Biochemist: The target is an EthD domain-containing protein from Actinomycetes: MTVSYFALYQTPDDPADFEEKYFGTHVPLVEKTPGLVENRVHRVIRQFVGKPAYHLIAELVFTSPEAMKAAFASPEWAASGENLQQWGGMELVTMFSAEPHGPGPTPG

The starting antibody Fv, numbered sequentially along each chain, is: VH: EVQLVQSGAEVKKPGASVKVSCKASGYTSFLLAYHWVRQAPGQGLEWIGYIISVRGETTYRRKFQGRVTMTADTSTSTVYMELSSLRSEDTAVYYCARNPLWNFDGENQYWGQGTLVTVSS VL: DVQVTQSPSSLSASVGDRVTITCRSSQSISSSFYDNLFSWYLHKPGKAPQLLIYEVSKRASGVPDRFSGSGSGTDFTLTISSLQPEDFATYYCQQDYNGRWTFGQGTKVEIK

Structural biologist: All structures and outcomes here come from computation, not measurement.

Biochemist: Is the effect on affinity of heavy arginine 55 to tyrosine, with heavy asparagine 103 to aspartate, positive, negative or null?

Structural biologist: Negative, as predicted. Heavy Asp103 gains a salt bridge to target Lys69, but heavy position 55 loses its hydrogen bonds to the backbone of target Met90 and Val93, which may cost more.

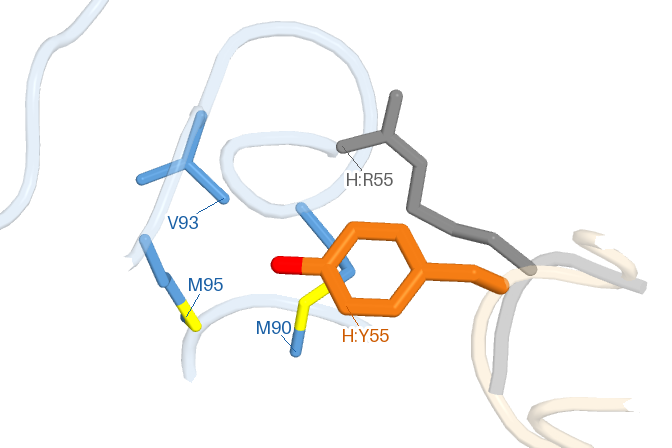
Heavy arginine 55 (gray) to tyrosine (orange), with target Met90, Val93 and Met95 in blue. Only one of the repeated predictions is pictured each time, with dashes for its possible hydrogen bonds; the text counts only contacts that most of the models share.

Biochemist: How do heavy phenylalanine 30 to leucine and valine 54 to isoleucine affect the bound state?

Structural biologist: It is predicted to be destabilised. Originally, heavy Phe30 rests against target Trp77, Gly81, Met90 and Met95, and heavy Val54 against target Gln85 and Met90. This candidate cannot be placed reliably, so its contacts are unknown.

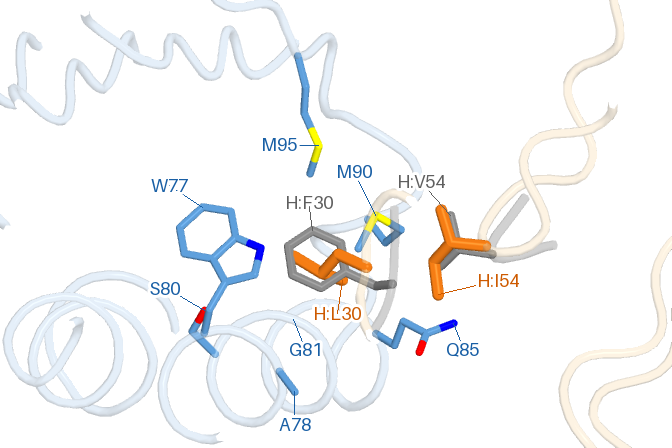
Heavy phenylalanine 30 to leucine and valine 54 to isoleucine, with target Trp77, Gln85 and Met90.

Biochemist: Should heavy tyrosine 27 to alanine, leucine 31 to asparagine and arginine 55 to glutamate leave binding intact?

Structural biologist: No, predicted binding is far worse, with no trustworthy pose. The swaps remove side chains that hydrogen-bond to the target backbone, heavy Tyr27 and Arg55, along with heavy Leu31, which covers target Met95.

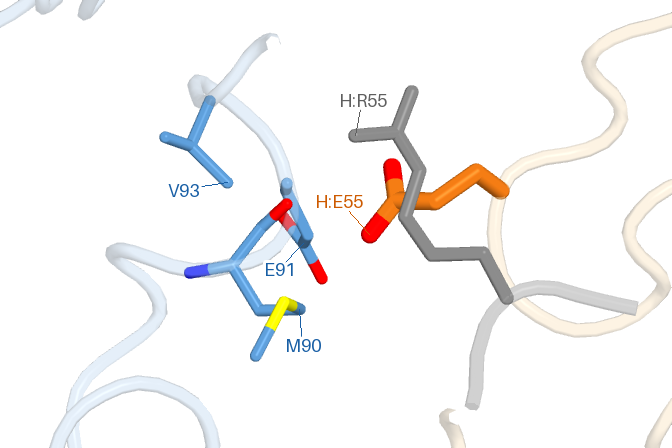
Heavy arginine 55 to glutamate, with target Met90, Glu91 and Val93.

Biochemist: What is the effect on affinity of heavy arginine 55 to asparagine with light serine 32 to aspartate?

Structural biologist: Negative, by prediction. Neither new residue holds a contact, and asparagine is probably too short to reach the target backbone. Light Phe33 gains target Pro65, but heavy Tyr27 and Trp102 each lose some contact.

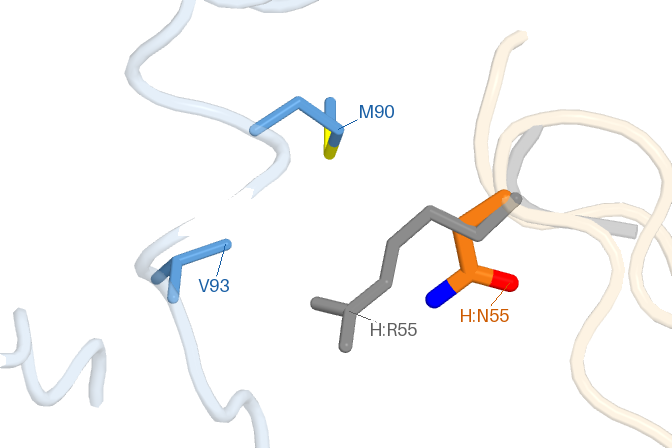
Heavy arginine 55 to asparagine, with target Met90 and Val93.

Biochemist: How does the bound state respond to heavy leucine 31 to asparagine and light tyrosine 34 to arginine?

Structural biologist: It is modelled as destabilised, and the pose is uncertain. Light Tyr34 has no lasting contact to lose, so I suspect the polar replacement for heavy Leu31 suits target Met95 poorly.

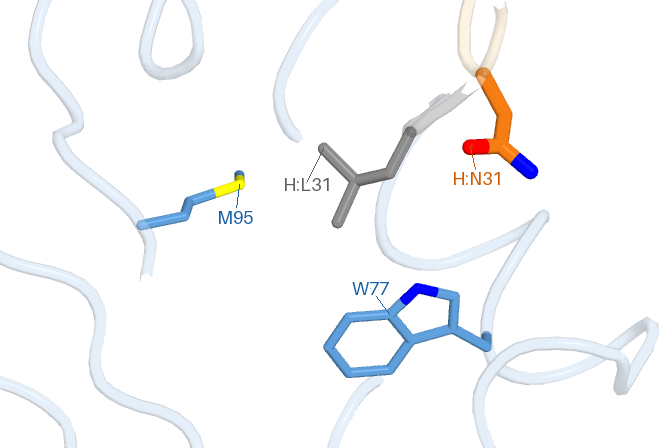
Heavy leucine 31 to asparagine, with target Trp77 and Met95.

Biochemist: Should I expect heavy serine 29 to tyrosine and tryptophan 102 to phenylalanine to change binding?

Structural biologist: Yes, for the better in the prediction, and this becomes the working design. Where serine only grazes the target, heavy Tyr29 lies against its Trp77 and Ala78, hydrogen-bonding to Trp77 and the Phe72 backbone. Heavy Phe102 keeps target Phe72 and trades Lys69 for Tyr5 and Met95, plausibly a better hydrophobic fit. The pose shifts, detaching heavy Tyr27 and bringing light Phe33 onto target Pro65.

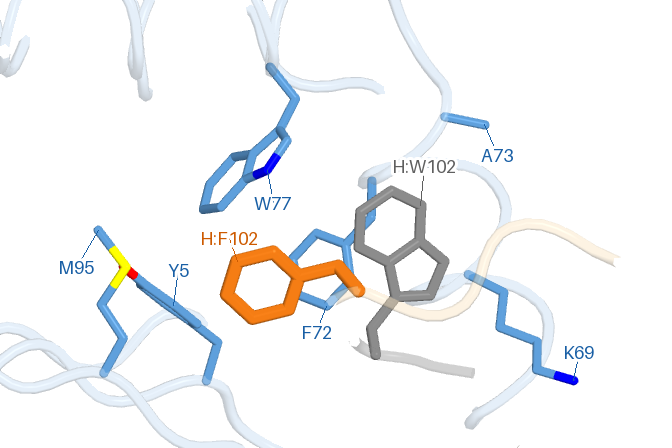
Heavy tryptophan 102 to phenylalanine, with target Tyr5, Lys69, Phe72 and Met95.

Biochemist: Are heavy valine 54 to tyrosine and light glutamate 55 to tyrosine positive or negative for affinity?

Structural biologist: The predicted effect is roughly null, so neither is kept. Heavy Tyr54 meets target Gln85 and Met90 as valine does, and light Tyr55 replaces the salt bridge to target Lys69 with packing. Gains and losses elsewhere may cancel.

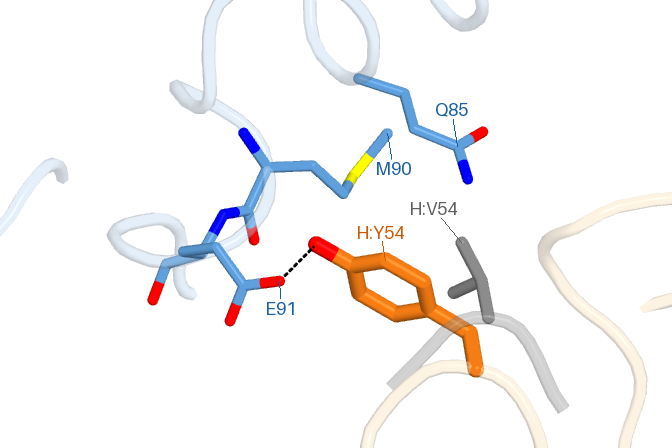
Heavy valine 54 to tyrosine, with target Gln85, Met90 and Glu91.

Biochemist: How would you characterise the bound state after heavy alanine 33 to isoleucine, heavy asparagine 103 to leucine and light tyrosine 34 to phenylalanine?

Structural biologist: Stabilised, in the model, and all three join the working design. Heavy Asn103 only skims target Lys69, whereas leucine settles on target Ala73. That nonpolar match may help, though the other swaps, without direct contacts, could contribute. Heavy Phe30 gains target Glu82, while heavy Tyr29 loses its hydrogen bonds.

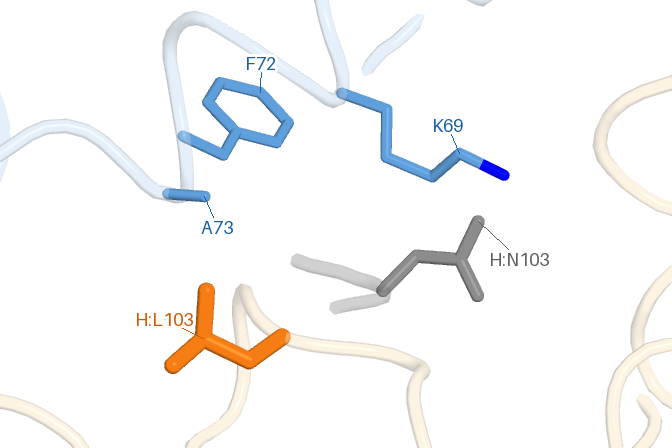
Heavy asparagine 103 to leucine, with target Lys69, Phe72 and Ala73.

Biochemist: Do heavy phenylalanine 30 to histidine and phenylalanine 102 to valine leave binding intact?

Structural biologist: They make predicted binding much worse, and no dependable pose emerges. Both phenylalanines contact target Trp77 and a methionine, a surface that probably suits neither polar histidine nor small valine.

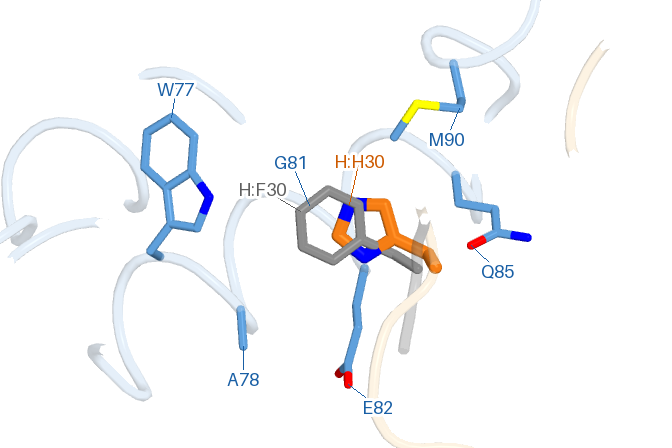
Heavy phenylalanine 30 to histidine, with target Trp77, Gly81 and Met90.

Biochemist: Which way does affinity move with heavy phenylalanine 30 to leucine and leucine 31 to isoleucine?

Structural biologist: Sharply down, by prediction. Heavy Ile31 retains target Met90 and Met95, but heavy Leu30 merely brushes target Ala78, where the ring spans Trp77, Ala78, Gly81, Glu82 and Met90. Hydrophobicity alone seems insufficient there.

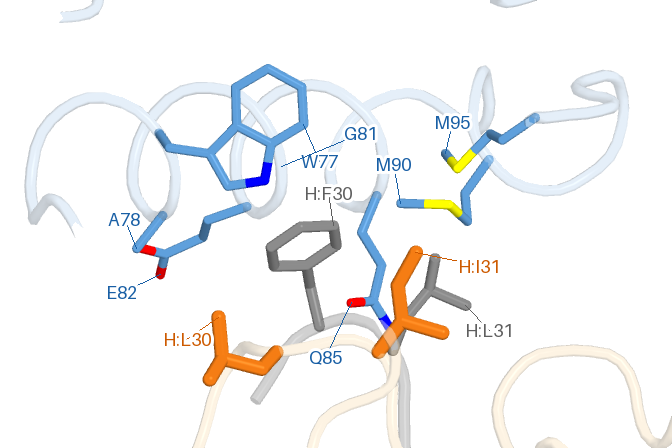
Heavy phenylalanine 30 to leucine and leucine 31 to isoleucine, with target Trp77, Ala78, Met90 and Met95.

Biochemist: What happens to the bound state with heavy leucine 31 to aspartate, light serine 31 to histidine and light lysine 58 to isoleucine?

Structural biologist: It is strongly destabilised in the model. Heavy Asp31 keeps target Met90 but loses Met95, and neither new light residue engages the target. A charge beside methionines probably costs more than is gained by removing light Lys58 from near the similarly charged target Lys69.

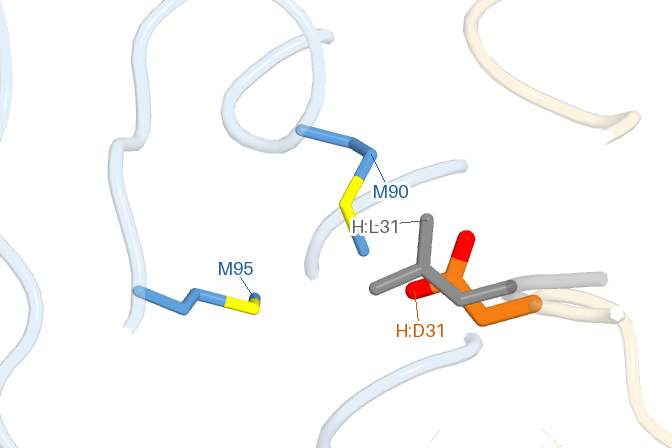
Heavy leucine 31 to aspartate, with target Met90 and Met95.

Biochemist: Should heavy aspartate 105 to asparagine and glutamine 109 to leucine change binding?

Structural biologist: Yes, predicted binding improves, and both enter the working design. Neither position steadily touches the target before or after, and heavy Arg55 loses packing against target Glu91, so the contacts don't explain the gain.

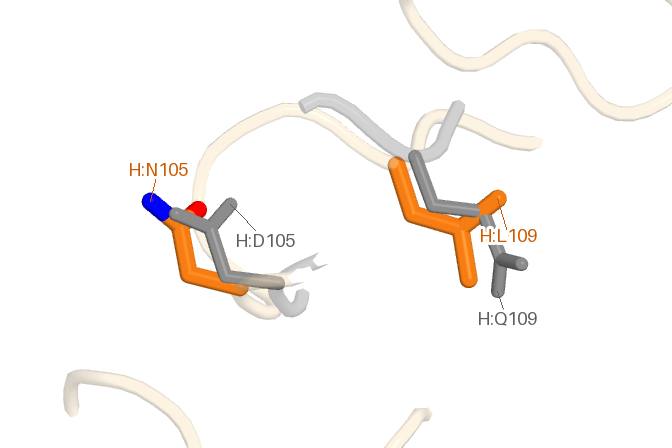
Heavy aspartate 105 to asparagine and glutamine 109 to leucine, with no target residue near enough to draw.

Biochemist: Is heavy phenylalanine 102 to isoleucine, with light serine 32 to tryptophan, positive, negative or null for affinity?

Structural biologist: Strongly negative, as computed. Heavy Ile102 keeps target Phe72 and Trp77 but misses Tyr5 and Met95, suggesting the ring's reach matters. Light Trp32 gains target Met1 and Pro65, and heavy Tyr29 recovers its hydrogen bonds, apparently without compensating.

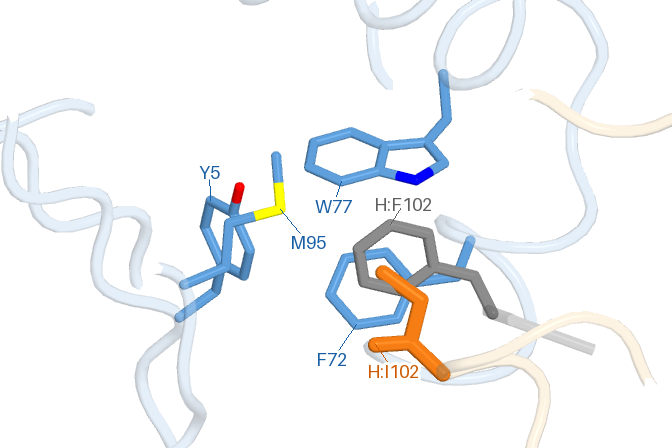
Heavy phenylalanine 102 to isoleucine, with target Tyr5, Phe72, Trp77 and Met95.

Biochemist: How does the bound state fare with heavy arginine 55 to tyrosine and phenylalanine 102 to tyrosine?

Structural biologist: It is predicted to be greatly destabilised. Heavy Arg55's backbone bonds are at risk, and a hydroxyl may fit poorly in heavy Phe102's hydrophobic surroundings, but without a credible pose that is conjecture.

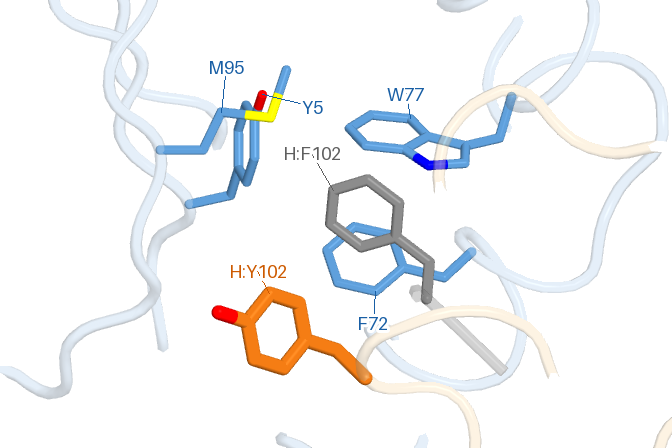
Heavy phenylalanine 102 to tyrosine, with target Tyr5, Phe72, Trp77 and Met95.

Biochemist: Would heavy valine 54 to glutamine, heavy arginine 55 to tyrosine and light glutamate 55 to isoleucine leave binding intact?

Structural biologist: No, expected binding is far worse. Heavy Gln54, like valine, hardly reaches target Gln85, and this time heavy Tyr55 keeps the backbone bonds. Light Ile55 loses the salt bridge to target Lys69 without the packing tyrosine offers there, which may explain part of the drop.

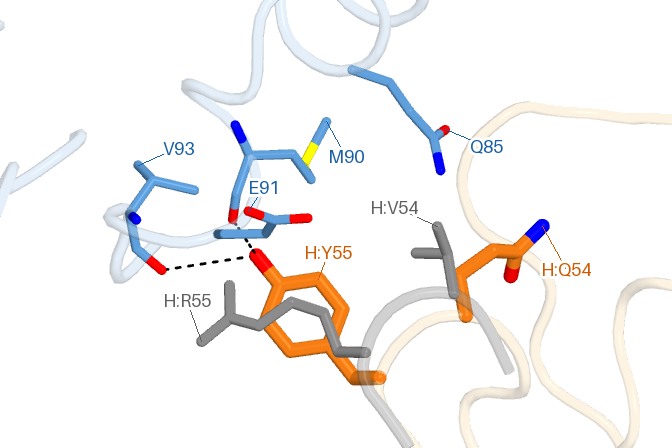
Heavy arginine 55 to tyrosine and valine 54 to glutamine, with target Gln85, Met90 and Val93.

Biochemist: What is the effect on affinity of heavy tyrosine 29 to tryptophan and phenylalanine 102 to valine?

Structural biologist: Very negative, in the prediction. Heavy Val102 retains only target Phe72, probably leaving the hydrophobic patch underfilled. Heavy Trp29 replaces tyrosine's glancing contacts with packing against target Ala73, which heavy Leu103 loses.

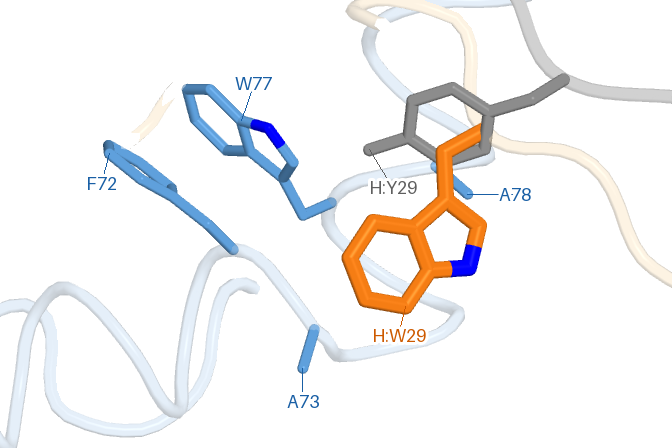
Heavy tyrosine 29 to tryptophan, with target Phe72, Ala73, Trp77 and Ala78.

Biochemist: Which candidate is best overall?

Structural biologist: The working design with heavy Tyr29, Ile33, Phe102, Leu103, Asn105 and Leu109, plus light Phe34. Its interface is confidently modelled, and it is predicted to bind far better than the start: VH: EVQLVQSGAEVKKPGASVKVSCKASGYTYFLLIYHWVRQAPGQGLEWIGYIISVRGETTYRRKFQGRVTMTADTSTSTVYMELSSLRSEDTAVYYCARNPLFLFNGENLYWGQGTLVTVSS VL: DVQVTQSPSSLSASVGDRVTITCRSSQSISSSFFDNLFSWYLHKPGKAPQLLIYEVSKRASGVPDRFSGSGSGTDFTLTISSLQPEDFATYYCQQDYNGRWTFGQGTKVEIK

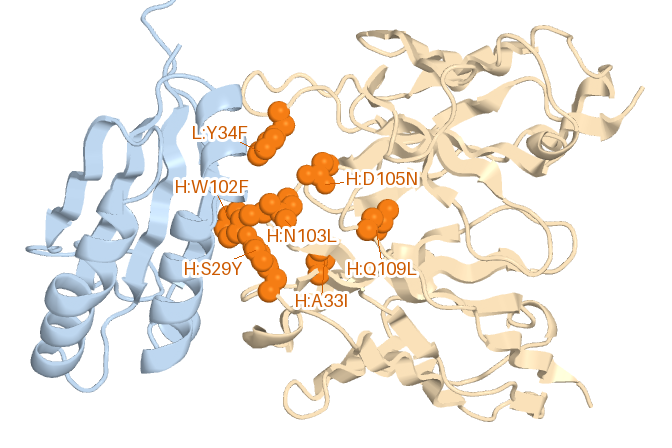
The final complex, with the target pale blue, the binder pale orange and the changed side chains as orange spheres.

Biochemist: So what does this target want from a binder?

Structural biologist: The predictions favour phenylalanine at heavy 30 and 102, together covering target Tyr5, Phe72, Trp77, Met90 and Met95. They favour leucine at heavy 31 against those methionines, and at heavy 103 against target Ala73. Around that hydrophobic core, heavy Arg55 bonds to the backbone of target Met90 and Val93, and light Glu55 pairs with target Lys69, though tyrosine seems tolerated in the glutamate's place.

Because the swaps come in groups, each preference is an inference. Still, the predictions argue against smaller or more polar replacements for either phenylalanine, polar or charged residues at heavy 31, replacing heavy Arg55, and leaving target Lys69 without a partner.